The surface covered by this binder, an antibody Fv, was a mostly helical stretch of an IDEAL domain-containing protein from Brevibacillus, together with a few loop residues. It offered a mixture of aromatic, aliphatic and charged side chains.

Target sequence: MKINRGSVLSKEYFLAYIKHIMLVFQLNVEEAKRKTEDQLFRGNMYAYGEETRDNFLKAFDELKLRFK

Starting design: VH: QVQLVESGGGVVRPGRSLRLSCAASGFTFSNYNMNWVRQAPGKGLEWVAYITNKRNNKYYRDSVKGRFTISRDDSKNTLYLQMNSLRTEDTAVYYCARLNISSNSGSGGGLGMDVWGLGTTVTVSS VL: DIVMTQSPLSLSVTPGEPASISCRSSQSSDDSDSYVAVDWYLQKPGHSPQLLIYLTLKRASGVPDRFSGSGSGTEYTLKISRVEAEDVGVYYCMQVTDLPFTFGQGTKLEIK

The two are predicted to dock like this:
């Protein structure tokens, strides 16, 4: 866990992160979301603050619409 | 110890074929996606091909599509690159690299090409 | 294809001083709001590449904490807080979001 603690991770960061996870693990959006939650947030969705959590969820929602 | 060792490089004329091998040891090869990356003399790194551990999906850079074939034999812990119709611009050191995409999501888990071989040299010249 | 452009291409640093290498992504075709995830690799003289940073921000196992990654918009940065003699080599960024995966052209780091 070496994310800069004073920074908010953007929606755009998570769009790239989830797309990479989908590609390299051959996962759909829902599966990639769960894997990201396990690997980055490690069971605590507020580990990096509320705004970062919200940006992650917004990225997931966007990809869900795109990949149905 | 985790290790990748390439072999099969050599000097050949344009139009000929070579088959590269990458022997894996020290880890469960069948859990990992694999890459070939090349580096022309005095130049930067160039991604060549990628093969997944499941379903054996294969991806190539455009300049090698139709000429190169990536494959794997999990029973022999070996990655392959069949290179047909070789051109002078294919001259490079070829590395195999493990993409860390183990299904193990524990705290030490990571991504990226975390293990590389030492490379094998392919020279294509008249 | 996404083109990754590194700057500077060459860097000479006094030991103990910081260094910063940037990598800028082009926009590949069909998705105007796509961003990339970036890995960073170091190739020491005479050696194979080694992973430093994956997914823009995360340090690989065994990489000293003087190395850090960041990204904003189309620009991605590798920072070394205090350069040491063992840091000499060529640094490459690589985008890992869209196929084909693509490297930057490399940044050679030398000690002054």
């Amino acid at each position: 866990m070496k994310i800069n603690r004073g920074s908010v991770l953007s929606k755009e960061y998570f769009l790239a992160y989830i797309k990479h996870i989908m590609l390299v693990f051959q996962l759909n959006v829902e599966e990639a979301k769960r894997k990201t939650e396990d690997q980055l947030f490690r069971g605590n969705m507020y580990a990096y603050g509320e705004e970062t959590r919200d940006n992650f969820l917004k990225a997931f929602d966007e990809l869900k619409l795109r990949f149905k | 110890q985790v290790q990748l060792v390439e072999s099969g490089g050599g000097v050949v004329r344009p139009g000929r074929s070579l088959r590269l091998s990458c022997a894996a040891s020290g880890f469960t090869f069948s859990n990992y996606n694999m890459n070939w990356v090349r580096q022309a003399p005095g130049k930067g790194l160039e991604w060549v091909a990628y093969i997944t551990n499941k379903r054996n999906n294969k991806y190539y850079r455009d300049s090698v599509k139709g000429r190169f074939t990536i494959s794997r034999d999990d029973s022999k812990n070996t990655l392959y690159l069949q290179m047909n119709s070789l051109r002078t611009e294919d001259t490079a050191v070829y590395y195999c690299a493990r993409l860390n995409i183990s299904s193990n999501s524990g705290s030490g888990g990571g991504l990226g090409m975390d293990v590389w071989g030492l490379g094998t040299t392919v020279t294509v010249s008249s | 294809d996404i083109v990754m452009t590194q700057s500077p291409l060459s860097l000479s640093v006094t030991p103990g001083e910081p260094a910063s290498i940037s990598c800028r992504s082009s926009q590949s075709s069909d998705d105007s709001d796509s961003y990339v995830a970036v890995d960073w690799y170091l190739q020491k003289p005479g050696h194979s590449p080694q992973l430093l940073i994956y997914l823009t921000l995360k340090r690989a196992s065994g990489v000293p904490d003087r190395f850090s990654g960041s990204g904003s918009g189309t620009e991605y940065t590798l920072k070394i807080s205090r350069v040491e003699a063992e840091d000499v080599g060529v640094y490459y960024c690589m985008q890992v979001t869209d196929l084909p995966f693509t490297f930057g052209q490399g940044t050679k780091l030398e000690i002054k």

All structures and outcomes here came from computational prediction, and no affinity was measured. Each trial was compared with the best design so far, called the reference. Binder residues are marked VH or VL, and numbering runs sequentially along each chain rather than following an antibody scheme.

## Trial 1: VL V96R

The replacement VL V96R, in CDR-L3, reduced predicted binding. It exchanged a small branched side chain for a long cationic one. Neither this variant nor the starting design could be placed reliably on the target, so contacts could not explain the loss.

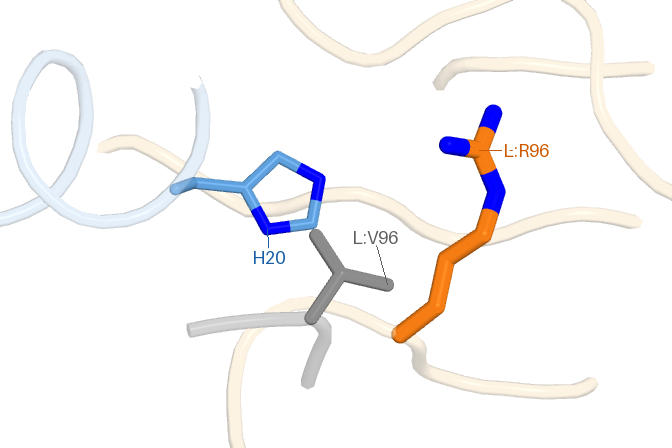
VL V96R near target His20, with the old side chain in gray, the new one in orange and the target in blue. The close-ups each come from a single predicted structure, whose polar contacts are dashed; the text counts only contacts that most of the models share.

## Trial 2: VL D33N + VL D98Q

With VL D33N + VL D98Q, predicted binding was essentially unchanged. Neutral amides took the place of acidic side chains in CDR-L1 and CDR-L3, but the binding geometry remained uncertain.

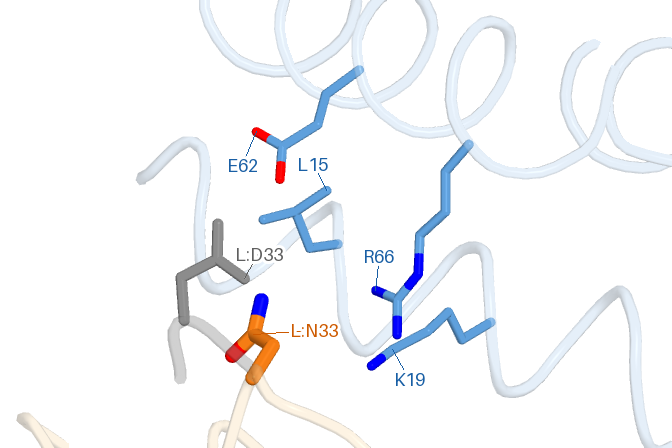
VL D33N with target Leu15, Lys19, Glu62 and Arg66.

## Trial 3: VH S107G

VH S107G left computed binding about where it was. Glycine removed a hydroxyl from CDR-H3 and allowed more backbone freedom, yet the model still found no convincing placement for the Fv.

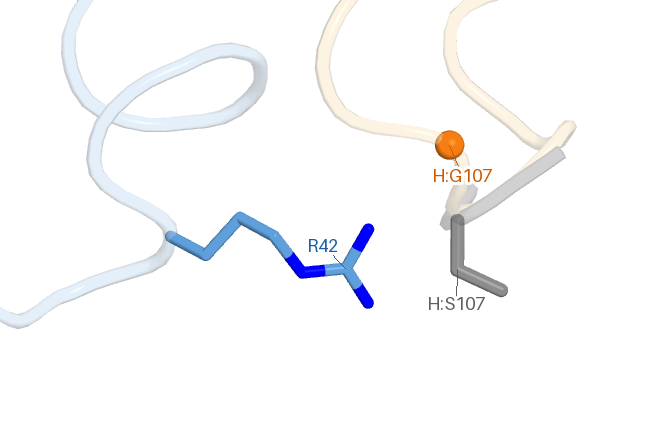
VH S107G with target Arg42.

## Trial 4: VH G108P

The neighboring replacement, VH G108P, was also computed to be neutral. Proline restricts the backbone where glycine frees it, but this did no more to settle the complex.

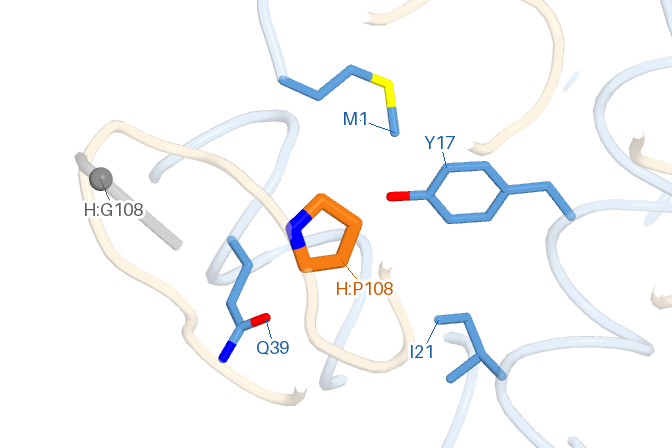
VH G108P, with the old binder overlaid on the new pose, beside target Met1, Tyr17, Ile21 and Gln39.

## Trial 5: VL S34T

VL S34T made no appreciable difference to predicted binding. Threonine added a methyl group to CDR-L1 and formed no consistent contact with the target.

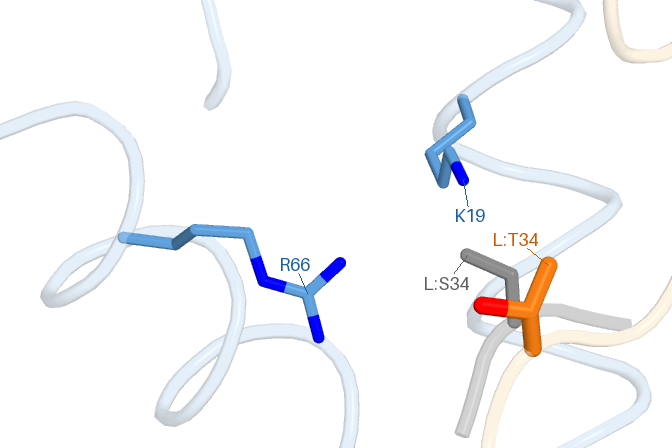
VL S34T with target Lys19 and Arg66.

## Trial 6: VL D98N

By the model, the VL D98N variant was about as likely to bind as the reference. Asparagine kept the shape of the CDR-L3 aspartate without its charge, and found no lasting partner on the target. The starting design remained the reference.

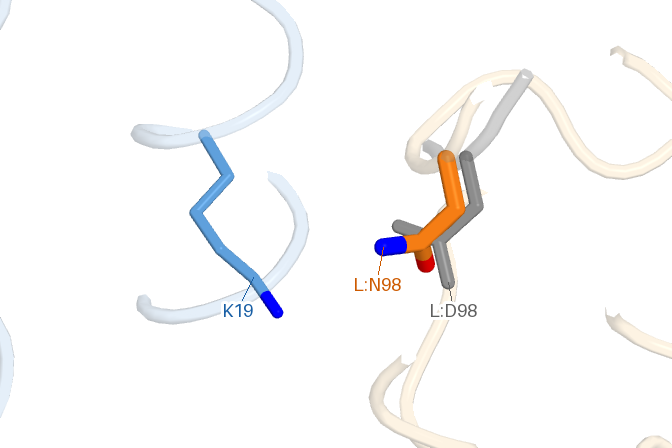
VL D98N with target Lys19.

## Trial 7: VH L99Y

VH L99Y, in CDR-H3, greatly improved predicted binding and was carried forward. With leucine, the Fv had lacked a well-defined position. Tyrosine lay against target His20 and Val24 and formed a hydrogen bond to His20.

These target residues sat about one helical turn apart, presenting a polar ring and a nonpolar side chain on the same face. Tyrosine probably suited the pair because it combined a flat packing surface with a hydroxyl, whereas a leucine side chain cannot form hydrogen bonds.

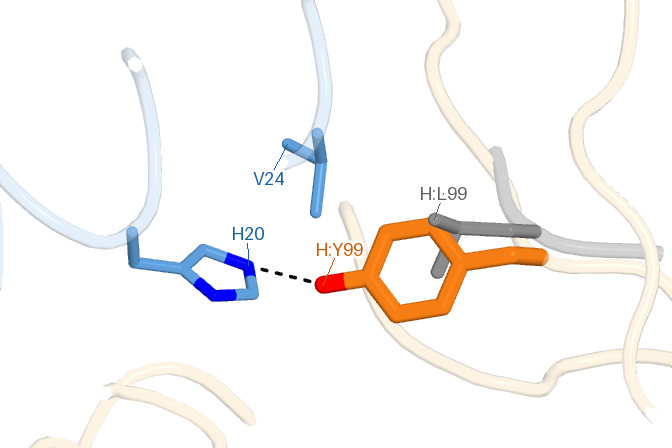
VH L99Y with target His20 and Val24.

## Trial 8: VH T52S + VH Y99W

Computed binding went down sharply with VH T52S + VH Y99W, and the pair was discarded. In the reference, VH Thr52 of CDR-H2 had packed against target Gln26 and hydrogen-bonded to it, while VH Tyr99 engaged target His20 and Val24. The variant no longer had a reliable binding geometry.

The larger tryptophan, lacking the hydroxyl, may have fitted poorly, and serine may have given up useful packing by the threonine methyl group. The two effects could not be separated.

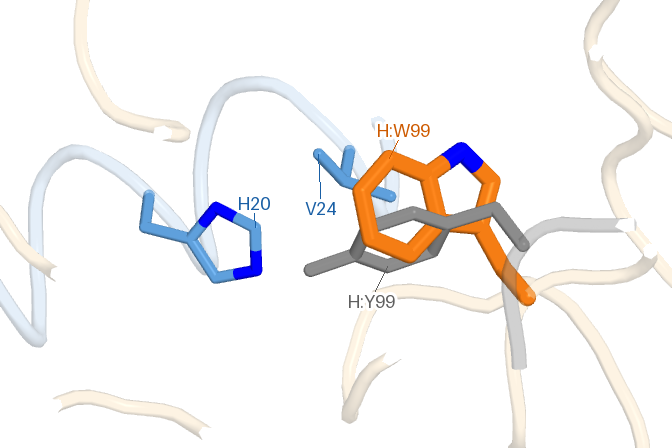
VH Y99W with target His20 and Val24.

## Trial 9: VH N57I + VL A37L

The design carrying VH N57I + VL A37L was expected to be a stronger binder and became the reference. In CDR-H2, VH Asn57 had only grazed target Gln26, whereas isoleucine rested against it. In CDR-L1, VL Ala37 had reached target Ala16 alone, whereas leucine also met Tyr13, Tyr17 and His20.

The Fv shifted, and VL Leu55 lost its packing against target His20. Fuller nonpolar packing plausibly outweighed that loss, although neither replacement could be credited individually.

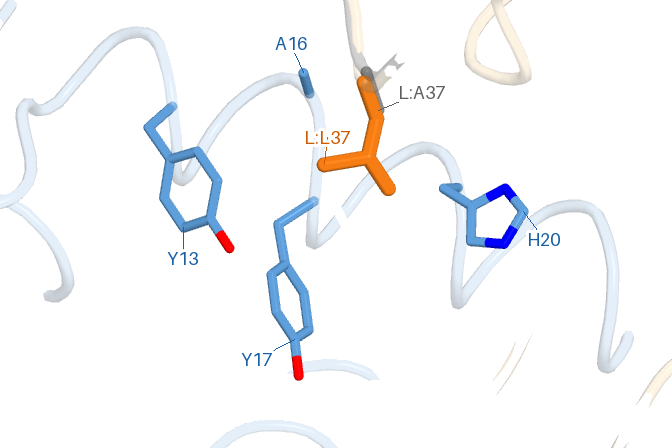
VL A37L with target Tyr13, Ala16, Tyr17 and His20.

## Trial 10: VH S105Q + VL D98K

Predicted binding was about the same after VH S105Q + VL D98K, and neither was kept. VH Ser105 in CDR-H3 had brushed target Arg42, while glutamine made no regular contact. VL Asp98 had formed a salt bridge with target Lys19, and lysine instead put a like charge beside it.

The contacts did not explain this tolerance. Water may have screened the charges, or one replacement may have offset the other. A salt bridge in a model need not contribute much.

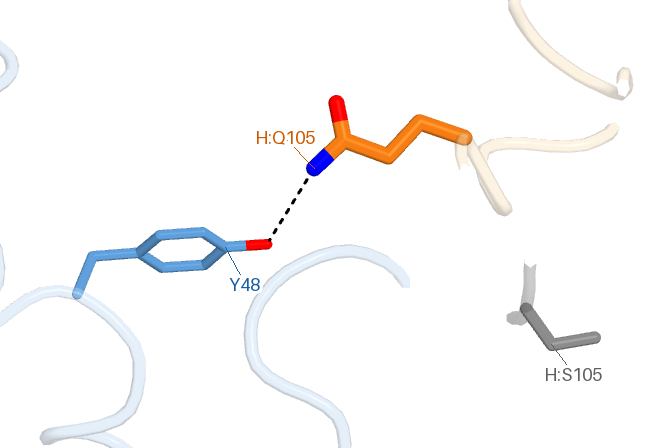
VH S105Q, with the old binder overlaid on the new pose, beside target Tyr48.

## Trial 11: VL T97D

VL T97D was computed to be strongly unfavorable. The CDR-L3 threonine had packed against target Ala16 and Lys19, but aspartate kept only a glancing contact with Ala16. The Fv moved, and new packing between VL Tyr35 and target Tyr13 did not compensate.

Despite the nearby lysine, no salt bridge appeared. The position probably needed threonine's compact, partly nonpolar surface, and a carboxylate is costly to strip of water beside an alanine.

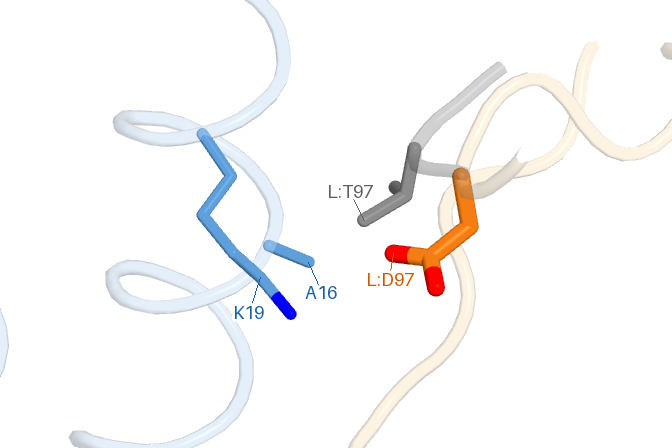
VL T97D with target Ala16 and Lys19.

## Trial 12: VL R59W

VL R59W, in CDR-L2, made the design less likely to bind, by the model. Arginine had made no persistent contact, whereas tryptophan lay against target Lys2 and Ile3, and VL Leu57 gained packing with target Leu9. These gains did not account for the decline, but they showed that more contact was no guarantee of a better prediction.

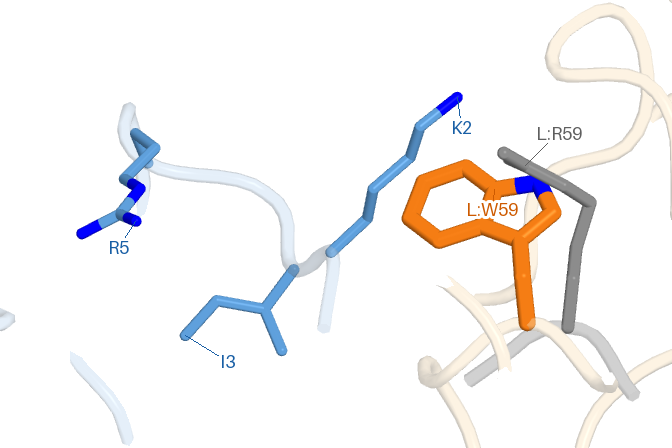
VL R59W with target Lys2, Ile3 and Arg5.

## Trial 13: VH Y50V + VL L37F

Together, VH Y50V + VL L37F greatly reduced predicted binding. VH Tyr50 in CDR-H2 had packed against target Val24 and hydrogen-bonded to its backbone, and the shorter valine lost both interactions. VL Phe37 touched the same target residues as leucine had. Elsewhere, VH Thr52 gained a hydrogen bond to target Gln26, while VL Leu55 lost its backbone hydrogen bond to target Tyr13.

Removing the tyrosine was a plausible cause, but the bulkier phenylalanine might also have disturbed the fit against the helix.

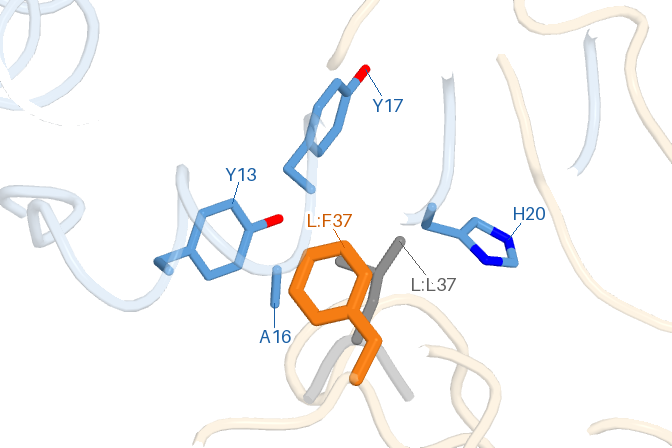
VL L37F with target Tyr13, Ala16, Tyr17 and His20.

## Trial 14: VL Y35R

Computed binding went down with VL Y35R. Both side chains at this CDR-L1 position packed against target Glu12, and arginine formed no salt bridge despite its complementary charge. The contacts therefore left the loss unexplained, though a rigid ring may have served better than a flexible chain.

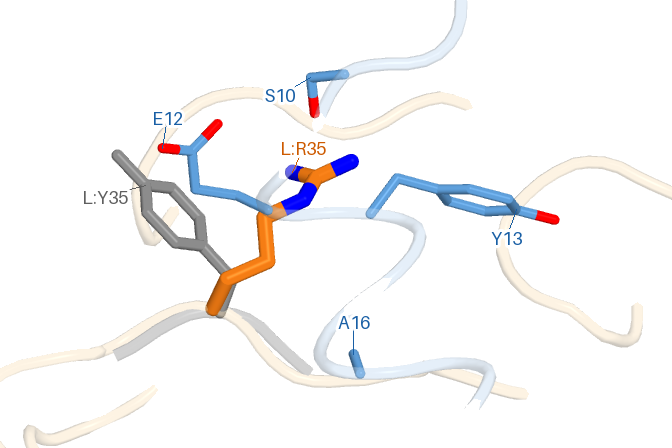
VL Y35R with target Ser10, Glu12, Tyr13 and Ala16.

## Trial 15: VH Y59F

VH Y59F, in CDR-H2, left predicted binding effectively unchanged. Tyrosine had packed against target Leu23 and hydrogen-bonded to its backbone and to target Gln26. Phenylalanine simply leaned on Gln26. The lost hydrogen bonds apparently offered little net benefit, perhaps because water could satisfy the same groups.

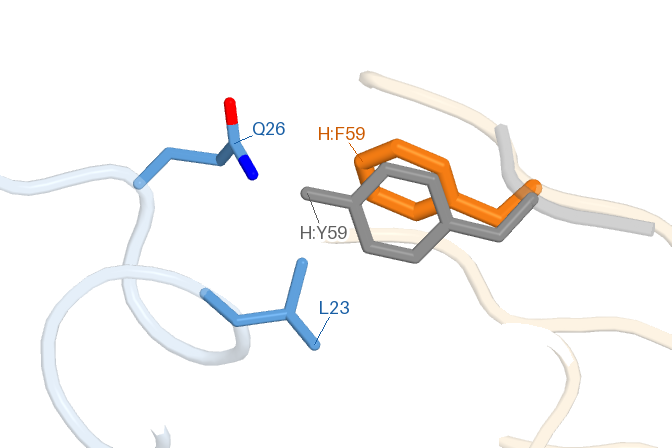
VH Y59F with target Leu23 and Gln26.

## Trial 16: VH L111F + VL F101Y

The combination VH L111F + VL F101Y was computed to be neutral and was not retained. In CDR-H3, phenylalanine kept leucine's contact with target Phe25 and added Ile21. In CDR-L3, tyrosine met target Leu23 as phenylalanine had.

VH Ile101 also gained packing with target Val24, and VL Tyr35 with target Tyr13, while VL Thr97 lost its contact with target Lys19. The gains and loss may have balanced.

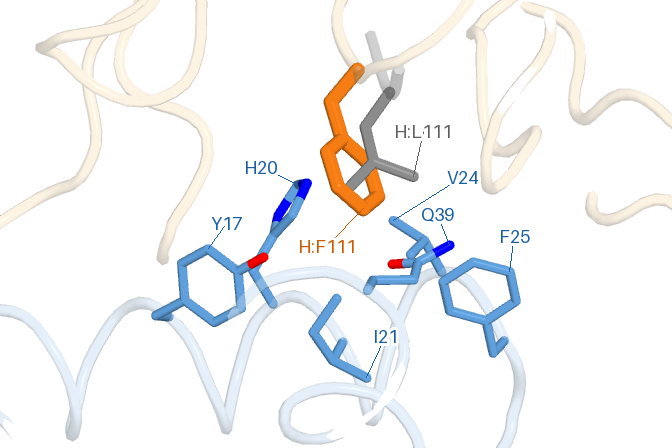
VH L111F with target Tyr17, His20, Ile21, Val24, Phe25 and Gln39.

## Trial 17: VL L55M

The VL L55M variant was expected to bind about as well as the reference, which was still the design from trial 9. Methionine preserved this CDR-L2 position's backbone hydrogen bond to target Tyr13 and its packing with Tyr17, and also reached His20. Its greater flexibility may have offset the extra contact.

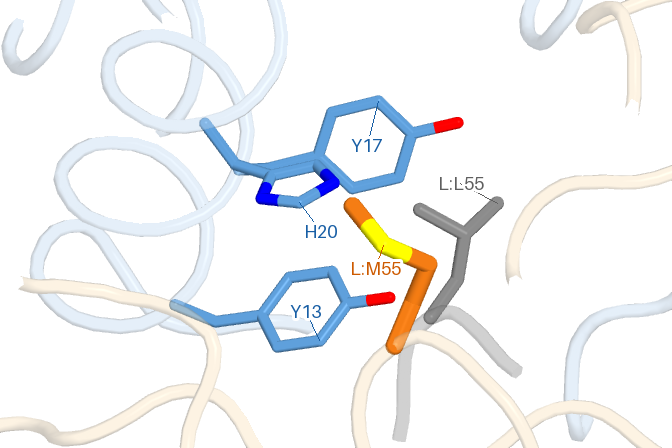
VL L55M with target Tyr13, Tyr17 and His20.

## Trial 18: VH S102T

VH S102T improved predicted binding and was kept. The CDR-H3 serine had touched target Gln39, whereas threonine had no stable contact of its own. However, the Fv shifted, and neighboring VH Ile101 gained packing against target Val24.

The benefit was probably indirect, with the branched side chain influencing loop shape. The same Val24 contact had appeared in trial 16 without a net gain, so it might not have been the whole explanation.

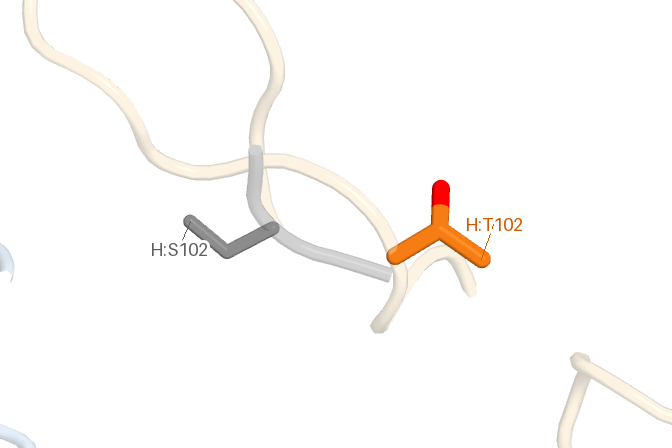
VH S102T, with the old binder overlaid on the new pose and no target residue near enough to be drawn.

## The resulting design

The best design came from trial 18 and carried VH N57I + VH L99Y + VH S102T + VL A37L. Its predicted binding was greatly improved over the start, although confidence in the modelled interface was only moderate.

Final design: VH: QVQLVESGGGVVRPGRSLRLSCAASGFTFSNYNMNWVRQAPGKGLEWVAYITNKRNIKYYRDSVKGRFTISRDDSKNTLYLQMNSLRTEDTAVYYCARYNITSNSGSGGGLGMDVWGLGTTVTVSS VL: DIVMTQSPLSLSVTPGEPASISCRSSQSSDDSDSYVLVDWYLQKPGHSPQLLIYLTLKRASGVPDRFSGSGSGTEYTLKISRVEAEDVGVYYCMQVTDLPFTFGQGTKLEIK

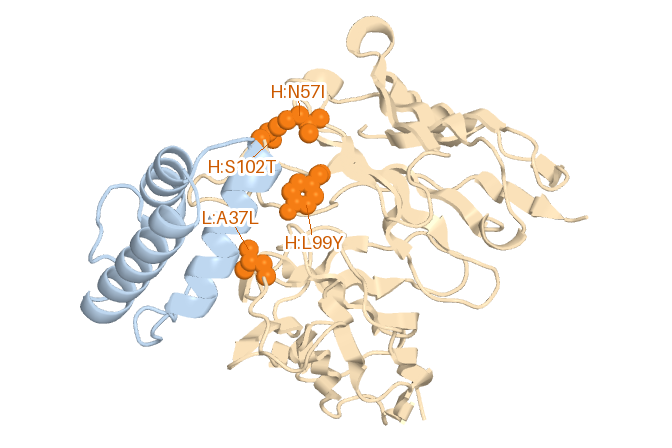
The whole final complex, with the target in pale blue, the binder in pale orange and side chains that differ from the start as orange spheres.

## What the target wanted

The predictions favored close packing along the helical face around target His20. The clearest preference was for VH Tyr99, an aromatic residue able to cover His20 and Val24 while hydrogen-bonding to His20. Medium-sized aliphatic side chains were favored as a pair: VL Leu37 against target Tyr13, Ala16, Tyr17 and His20, and VH Ile57 near target Gln26. The model also preferred compact, uncharged VL Thr97 beside target Ala16 and Lys19, aromatic VL Tyr35 beside target Glu12, and branched VH Thr102 within CDR-H3.

Around these, VH Ile101 and VH Leu111 covered target Phe25, while VH Tyr59, VL Leu99 and VL Phe101 surrounded target Leu23. Hydrogen bonds linked VH Asn33 to the backbone of target Val24, and the backbones of VL Leu55 and VL Val96 to target Tyr13 and His20, respectively. The VH Tyr59 hydroxyl and the VL Asp98 charge appeared dispensable.

The predictions disfavored introducing charge through VL V96R, VL T97D or VL Y35R, and reaching toward the target's N terminus with VL R59W. They also strongly disfavored the pairs that enlarged a central residue while trimming CDR-H2, namely VH T52S + VH Y99W and VH Y50V + VL L37F. On this surface, well-fitted, uncharged side chains appeared to matter more than added bulk or charge pairing.